# Reading an antibody interface on a MoaD/ThiS family protein

A loop phenylalanine, with a methionine beside it, marks this site on a MoaD/ThiS family protein from Hellea. The binder is an antibody Fv, numbered sequentially along each chain. All structures are modelled, and each outcome rests on a predicted interface score that no experiment has confirmed.

Target: MITILFFGNLGDIFPTMEISLPPSVITIEDLTLWLSENMFISEKTLLKKGNRISINKNIITGNVSLKDGDEIAFMSPLSGG

Starting Fv: VH: QVQLKQSGAELVRPGASVKLSCKASGYTFTDYYMNWLKKRPGQGLEWIARIRPDSGRTYYNENFKDKATLTAEKSSSNVYMQLSSLTSEDSAVYFCARAMDLEDIIIDGLLTVWGTGTTVTVSS VL: DIVMTQSQKFMSTSGGDRVSITCKTSQNIVNLLAWFQQKPGQSPKLLIYSASNRYTGVSDRFTGSGSGTEFIFTISYAQSEDLADYFCHQFFQAPLTFGAGTKLELK

Computed backbone of the complex, before any changes:
């Protein structure tokens, strides 16, 4: 079971999700593809330049491996009002 | 202005194949998935599949994976859907549709730009 | 697949009245539901997304509410231009699924 959080403009649209980690999802890039295919959360939007990803509250770069119990956050920059 | 222009009506024989087209204009073609949907009278819309034009990656409704094949042609901003082994159940109006873009967030499942539809009639 | 059920196939209005359409889902979809309007010979138009958010340019006469498995679409004063099919759809998980629609007709 992994937890997926959305912050910034992403958080205004998508709710927090808990999913069973599918066997095909080994890395963060696998997760973004899976979300696009299954949950209609565009991988292009998730991986957009300027967005940040954390795993267990640690900002990551590159295609990091996931494990059961991970908390993944997708964070868009907040636009000023 | 954003437009999806669909090919004209098709009258086809059972067992044949047909290829429907959807030409996009007024936006960056490769930034959005293109979806295909089926509408029969008295029934809800059925989502068939979608394609990412920049990579050609496709995602199919399991019920249509043996019926429909999507391709994209970036040079002409066209998406095509081929329907194979046609039966009377395939007689319908087919729409192409593009997702909503809300403040640089693309919501792939929310379809705001639609083609006018292509009627396919499979004769007995 | 998530089944979307609109129990009323037809609704009638005399004009100026309040019309409500219910959509039930076969499983919890949180708030990831949209409402569309379709007039004869036209493409569907998005009215409401995420259960309660009006799409750009949509009249405030159209509202949506609900979450989980039961959702309600309301027209606060029905006008002649509102005579159309209205259908719900979920964008929670693949495949996208749609209600069969409710046709709003003049009484």
């Amino acid at each position: 079971m992994i937890t997926i959080l959305f912050f910034g403009n992403l958080g205004d649209i998508f709710p927090t999700m808990e999913i069973s980690l599918p066997p095909s999802v080994i890395t963060i890039e696998d997760l973004t593809l899976w979300l696009s295919e299954n949950m209609f959360i565009s991988e292009k939007t998730l991986l957009k330049k300027g967005n940040r990803i954390s795993i267990n509250k640690n900002i990551i770069t590159g295609n990091v491996s996931l494990k059961d119990g991970d908390e993944i956050a997708f964070m868009s920059p907040l636009s000023g009002g | 202005q954003v437009q999806l222009k669909q090919s004209g009506a098709e009258l086809v024989r059972p067992g044949a194949s047909v290829k429907l087209s959807c030409k996009a204009s007024g936006y960056t073609f490769t930034d959005y998935y293109m979806n295909w949907l089926k509408k029969r009278p008295g029934q809800g819309l059925e989502w068939i599949a979608r394609i990412r034009p920049d990579s050609g990656r496709t995602y199919y409704n399991e019920n249509f994976k043996d019926k429909a094949t999507l391709t994209a042609e970036k040079s002409s901003s066209n998406v095509y859907m081929q329907l194979s082994s046609l039966t009377s159940e395939d007689s319908a109006v087919y729409f192409c549709a593009r997702a909503m873009d809300l403040e640089d967030i693309i919501i792939d499942g929310l379809l705001t730009v639609w083609g006018t539809g292509t009627t396919v009639t499979v004769s007995s | 697949d998530i089944v979307m059920t609109q129990s009323q196939k037809f609704m009638s209005t005399s004009g100026g009245d309040r019309v409500s359409i219910t959509c039930k889902t076969s499983q919890n979809i949180v708030n990831l539901l949209a409402w569309f309007q379709q007039k004869p010979g036209q493409s569907p138009k998005l009215l409401i997304y995420s259960a309660s958010n009006r799409y750009t340019g949509v009249s405030d006469r159209f509202t949506g509410s609900g979450s989980g498995t039961e959702f309600i679409f309301t027209i606060s004063y029905a006008q002649s231009e509102d005579l159309a099919d209205y259908f719900c759809h979920q964008f929670f998980q693949a495949p996208l699924t749609f209600g069969a629609g409710t046709k709003l007709e003049l009484k």

Initially, both CDR3 loops meet target F40, heavy-chain CDR3 also covers target I13, and heavy-chain CDR1 and CDR2 reach target S36, E43 and K44. Each variant is made from, and compared with, the template: the best design so far.

## Variant 1

Q: What do heavy-chain Y33H and light-chain F92Y do?

A: The score is essentially unchanged. In heavy-chain CDR1, histidine loses the tyrosine's hydrogen bonds to target S36 and E43, while the new light-chain CDR3 tyrosine only grazes target M39. Those original contacts seem dispensable.

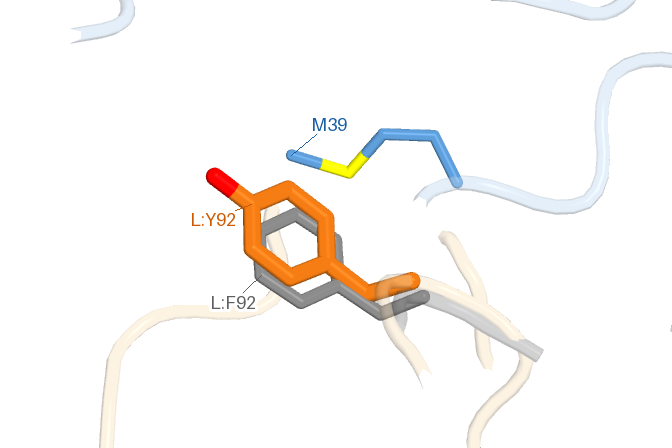
Light-chain F92Y near target M39, with the old side chain gray, the new one orange and target residues blue. Each close-up shows one of several predicted models, with close polar atoms joined by dashes; the text goes by what most predictions agree on, which may be fewer bonds.

## Variant 2

Q: How does heavy-chain Y59K/D104N/I107V/D108L fare?

A: It ties with the template. In CDR3, L108 removes a negative charge near target E43 and lies against target F40 and I41, N104 reaches target K48, and V107 still covers target I13 and F14. CDR2's K59 loosens from target E37, perhaps offsetting any gain.

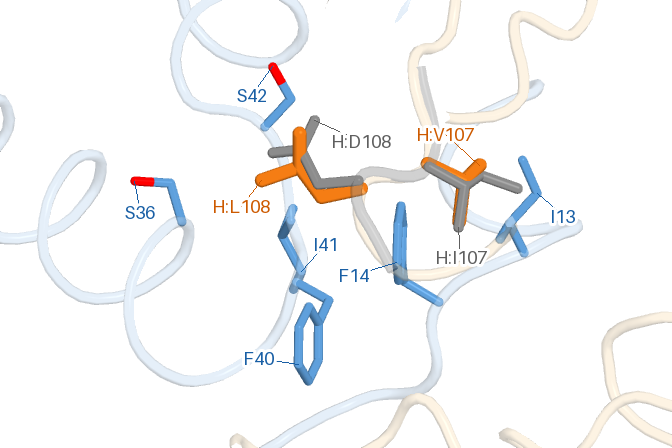
Heavy-chain D108L/I107V with target I13, F14, F40 and I41.

## Variant 3

Q: What follows from heavy-chain Y33S/R57Y with light-chain V30W/L32F?

A: The variant is inferior by the score, and its placement is uncertain. Heavy-chain Y33 and R57 had met target S36 and L33, respectively. Losing the ring at 33 may hurt, as may crowding target P15 with larger light-chain CDR1 residues.

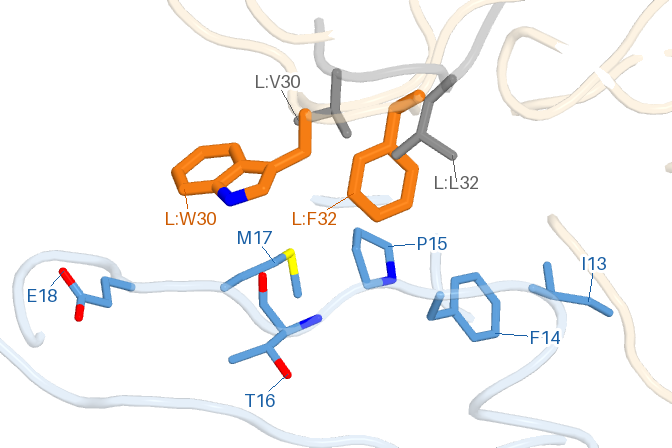
Light-chain L32F/V30W around target F14, P15 and T16.

## Variant 4

Q: What about heavy-chain Y33N/D108T/G109M with light-chain L96I?

A: By the score this is inferior, with no reliable binding arrangement predicted. Heavy-chain 33 again loses its ring, and the other mutated residues all bordered target F40, so the cause cannot be singled out.

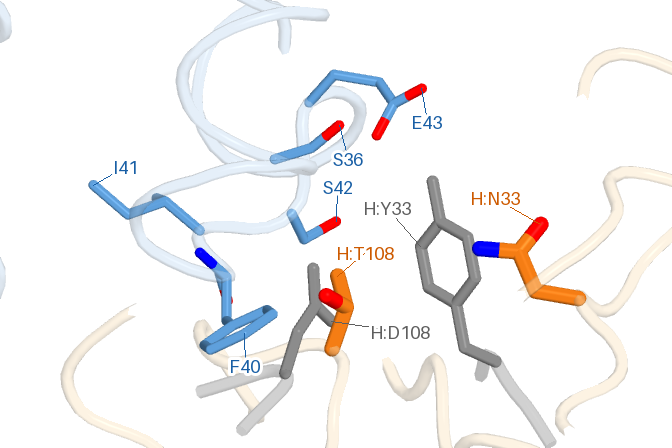
Heavy-chain D108T/Y33N near target S36, F40 and E43.

## Variant 5

Q: How does heavy-chain Y33F/R50K/Y59F/L102I compare?

A: It scores about level. CDR2's K50 preserves arginine's hydrogen bond to the target S36 backbone, F59 still rests on target E37, and I102 remains marginal at target I13. Neither tyrosine hydroxyl appears essential.

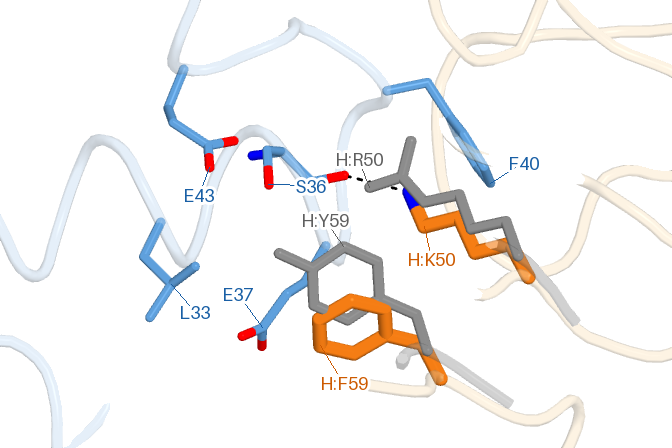
Heavy-chain R50K/Y59F with target S36, E37 and F40.

## Variant 6

Q: What happens with heavy-chain R52Y and light-chain V30K?

A: The pair is superior by the score and becomes the template. Light-chain K30 keeps valine's contact with target P15 and adds a hydrogen bond to the target T16 backbone, plausibly through its longer reach and amine tip. Heavy-chain Y52, in CDR2, gives up a salt bridge to target E43 without a steady replacement.

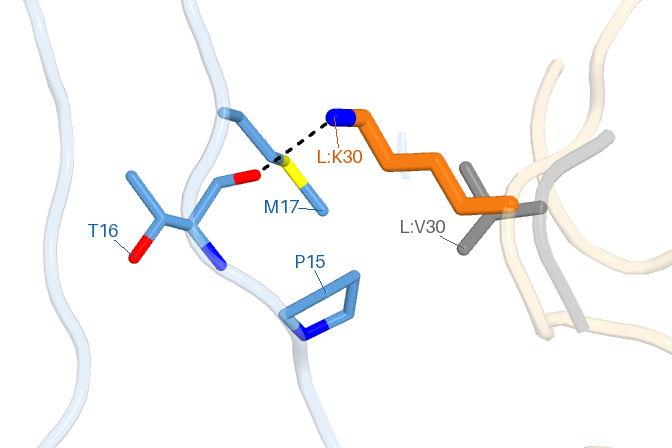
Light-chain V30K beside target P15 and T16.

## Variant 7

Q: What does light-chain F91W/F92I/Q93H do?

A: The score hardly moves. These CDR3 positions previously just skimmed the target. W91 now meets target I13 and F14, and H93 meets target M39, but extra contact does not guarantee an advantage.

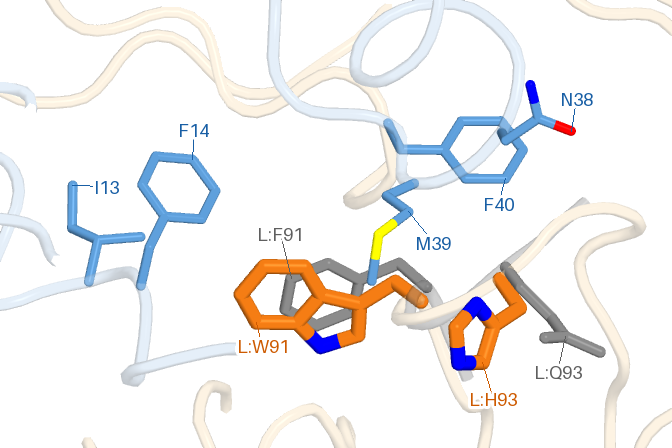
Light-chain F91W/Q93H with target I13, F14 and M39.

## Variant 8

Q: How does heavy-chain R50Q/D108M fare?

A: It is inferior by the score. Shorter, neutral Q50 loses the hydrogen bond to the target S36 backbone, which lysine had preserved. M108 spreads over target S36 and I41 but drops a backbone bond with target F40, and light-chain K30 releases target T16. The lost bonds may outweigh the added packing.

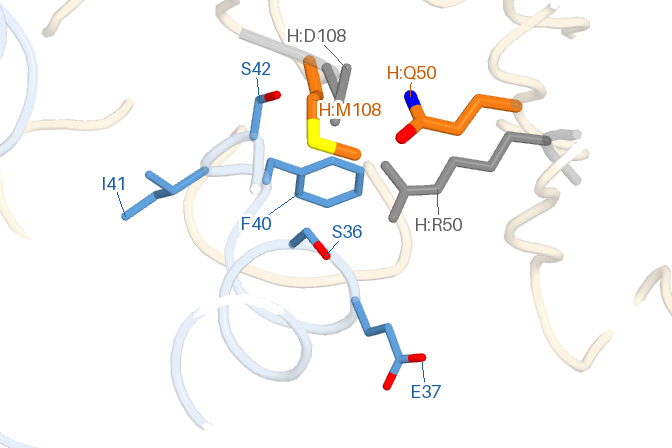
Heavy-chain D108M/R50Q near target S36, F40 and I41.

## Variant 9

Q: What comes of heavy-chain S55D with light-chain F91R/Q93M/A94S?

A: Superior by the score, this becomes the template. In light-chain CDR3, previously peripheral positions engage: R91 donates a hydrogen bond to the target I13 backbone, and hydrophobic M93 settles against target M39. S94 retains contact with target F40 and restores the starting design's backbone bond with target N38. Heavy-chain D55 has no steady partner in this model.

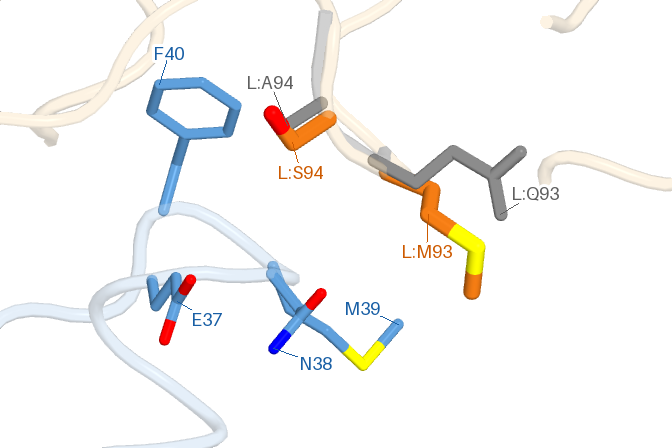
Light-chain A94S/Q93M along target N38, M39 and F40.

## Variant 10

Q: What does heavy-chain D31T/L102H/I105L/D108T do?

A: The result is far inferior by the score. T31 forfeits CDR1's salt bridge to target K44, and T108 loses a hydrogen bond to the target S42 backbone. H102 stays on target I13 and L105 broadens its packing, so lost polar contacts are a likelier explanation.

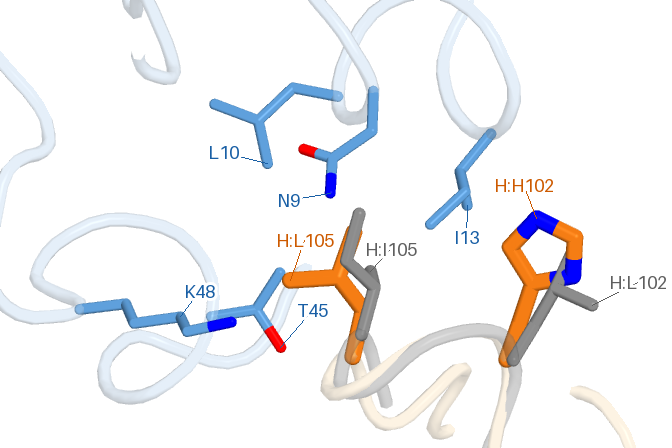
Heavy-chain I105L/L102H near target N9, L10, I13 and T45.

## Variant 11

Q: What about heavy-chain R57K/I107L with light-chain S50T/S94Q?

A: This is markedly inferior by the score, and the model cannot place it confidently. Heavy-chain R57 had paired with target E43, and heavy-chain I107 with target I13. Glutamine at light-chain 94 may be too large beside target N38 and F40.

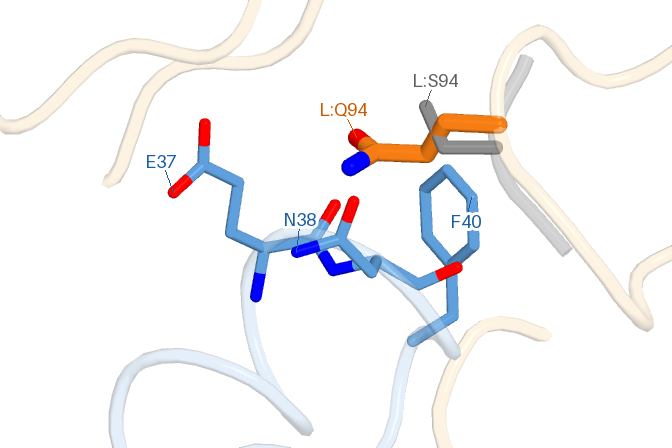
Light-chain S94Q laid onto the earlier design's pose, near target E37, N38 and F40.

## Variant 12

Q: How does heavy-chain Y33R/I105W/I107P compare?

A: By the score it is greatly inferior. R33 loses the hydrogen bond to target S36, W105 leaves target N9, and P107 abandons target I13. A bulky ring and a backbone-restricting proline may distort the CDR3 tip.

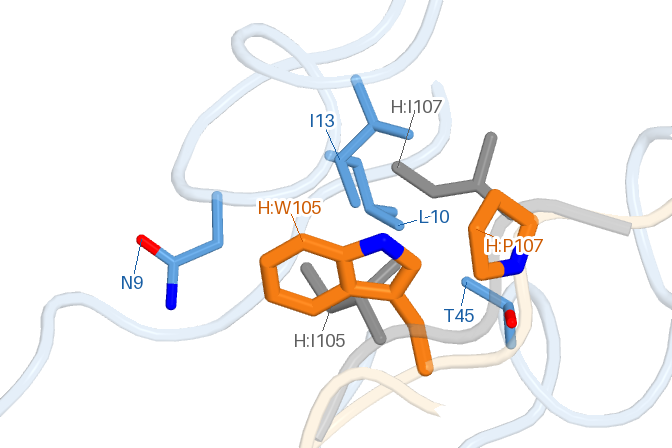
Heavy-chain I105W/I107P near target N9, I13 and T45.

## Variant 13

Q: What follows from heavy-chain Y33W/E103R/T112A?

A: The variant is superior by the score and is carried forward. Reversing the charge at CDR3 position 103 turns an unengaged residue into a salt-bridge partner for target D12, the likeliest benefit. W33 only brushes the target, and A112 makes no steady contact. Heavy-chain D31 loses its bridge to target K44, so that pairing seems expendable.

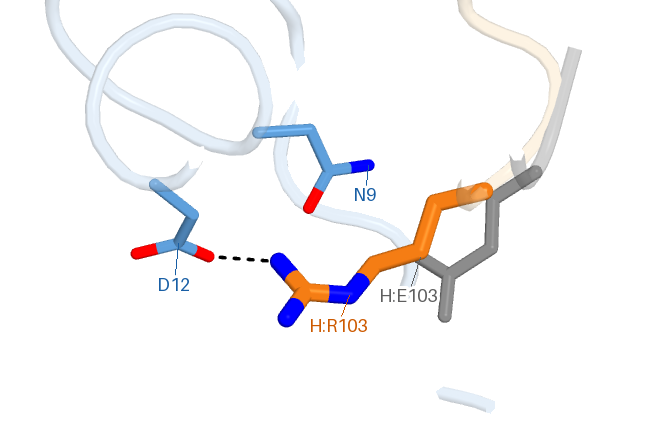
Heavy-chain E103R with target N9 and D12.

## Variant 14

Q: What happens with heavy-chain Y59R/L102Y/I106S and light-chain L32G?

A: The score is far inferior, and no dependable pose emerges. The replaced residues had met target E37, I13, T45 and P15, respectively. Glycine leaves no side chain to cover the proline, though any of these mutations could contribute.

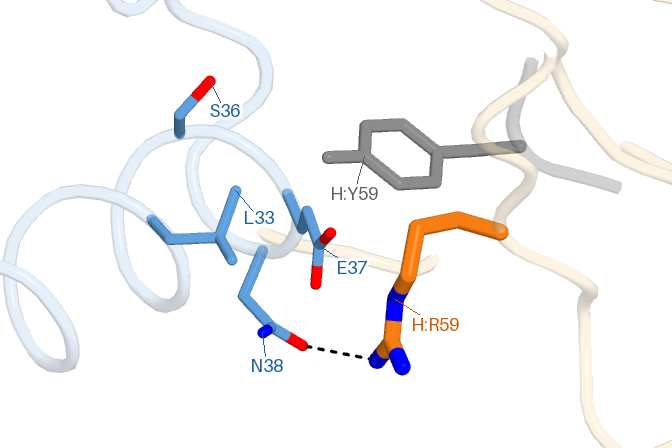
Heavy-chain Y59R near target S36, E37 and N38.

## Variant 15

Q: How does heavy-chain Y59D/D108N with light-chain M93A fare?

A: It proves much inferior by the score, with its position unresolved. Heavy-chain D59 may repel target E37, where tyrosine had rested, and light-chain alanine shortens the side chain that covered target M39. The effect of heavy-chain N108 beside target F40 cannot be separated.

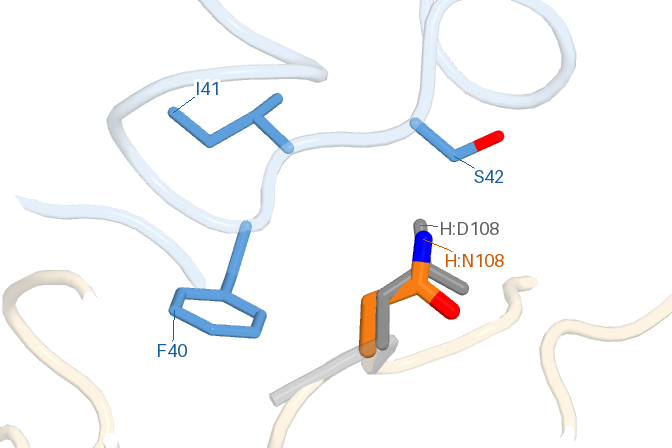
Heavy-chain D108N near target F40, I41 and S42.

## Variant 16

Q: What do heavy-chain D104G and light-chain L32V/L96A do?

A: They are superior by the score and enter the template. Each smaller residue keeps its contact: heavy-chain G104 through its backbone to target K48, light-chain V32 with target P15, and light-chain A96 with target F40. Heavy-chain W33 and R50 gain hydrogen bonds to target S42 and the E37 backbone, respectively, suggesting that trimming lets the Fv settle more snugly.

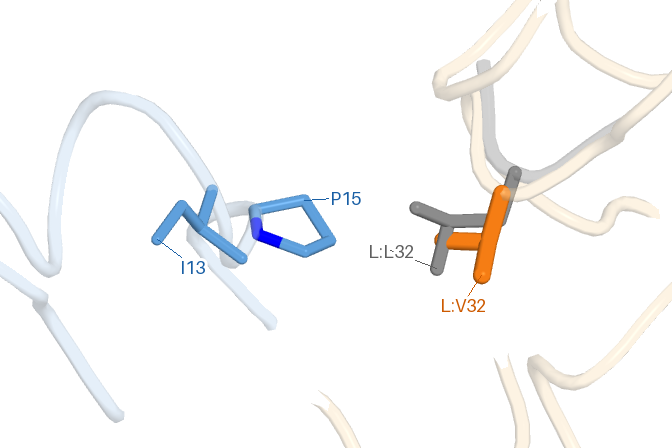
Light-chain L32V beside target I13 and P15.

## Variant 17

Q: What does heavy-chain Y52Q/I107W do?

A: By the score, the pair is inferior. W107 extends from target I13 to F14 and F40, but Q52 slips off target K44. Heavy-chain W33 also loses target S42, hinting that the larger CDR3 residue displaces other contacts.

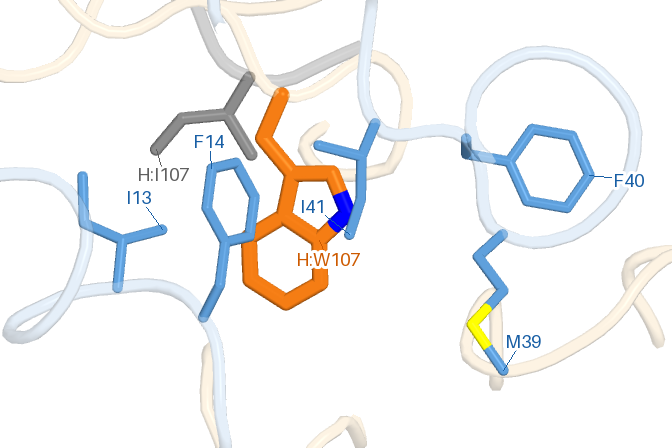
Heavy-chain I107W with target I13, F14 and F40.

## Variant 18

Q: How does heavy-chain L102V/I105V/I107V compare?

A: It is comparable by the score, so the template stays. V102 lets go of target I13, while V105 and V107 retain it and add target F14. Valine, branched like isoleucine, apparently suits this hydrophobic patch.

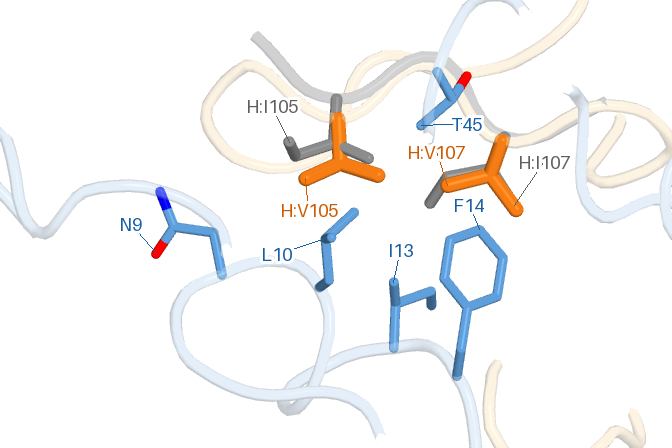
Heavy-chain I105V/I107V with target L10, I13 and F14.

## The resulting design

Variant 16 is the best overall, far superior to the start by the score and with a confidently predicted interface. It carries heavy-chain Y33W/R52Y/S55D/E103R/D104G/T112A and light-chain V30K/L32V/F91R/Q93M/A94S/L96A.

Final Fv: VH: QVQLKQSGAELVRPGASVKLSCKASGYTFTDYWMNWLKKRPGQGLEWIARIYPDDGRTYYNENFKDKATLTAEKSSSNVYMQLSSLTSEDSAVYFCARAMDLRGIIIDGLLAVWGTGTTVTVSS VL: DIVMTQSQKFMSTSGGDRVSITCKTSQNIKNVLAWFQQKPGQSPKLLIYSASNRYTGVSDRFTGSGSGTEFIFTISYAQSEDLADYFCHQRFMSPATFGAGTKLELK

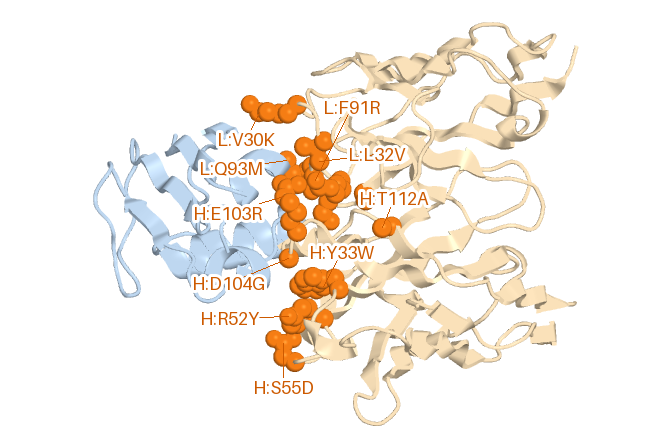
The final complex, with the target pale blue, the binder pale orange and side chains that differ from the start as orange spheres.

## What this target wants

Mutations always came in groups, so individual preferences are inferences. The predictions favor isoleucine or valine at heavy-chain 105 and 107 over target I13. Around target F40, they favor small residues at light-chain 94 and 96, alongside light-chain R91 and heavy-chain D108, with light-chain M93 against target M39.

They also favor an aromatic ring at heavy-chain 33 and a long, positive hydrogen-bond donor at heavy-chain 50 for the target S36 backbone. Target P15 suits a modest aliphatic residue at light-chain 32, with lysine at light-chain 30 reaching target T16. Complementary charges complete the modelled interface: heavy-chain R103 with target D12, heavy-chain R57 with target E43, and heavy-chain D55 with target K44.

The predictions argue against tryptophan at heavy-chain 105 or 107, proline at heavy-chain 107, nonaromatic residues at heavy-chain 33, and an acid facing target E37. At heavy-chain 108, leucine is the only replacement tried that appears without a decline.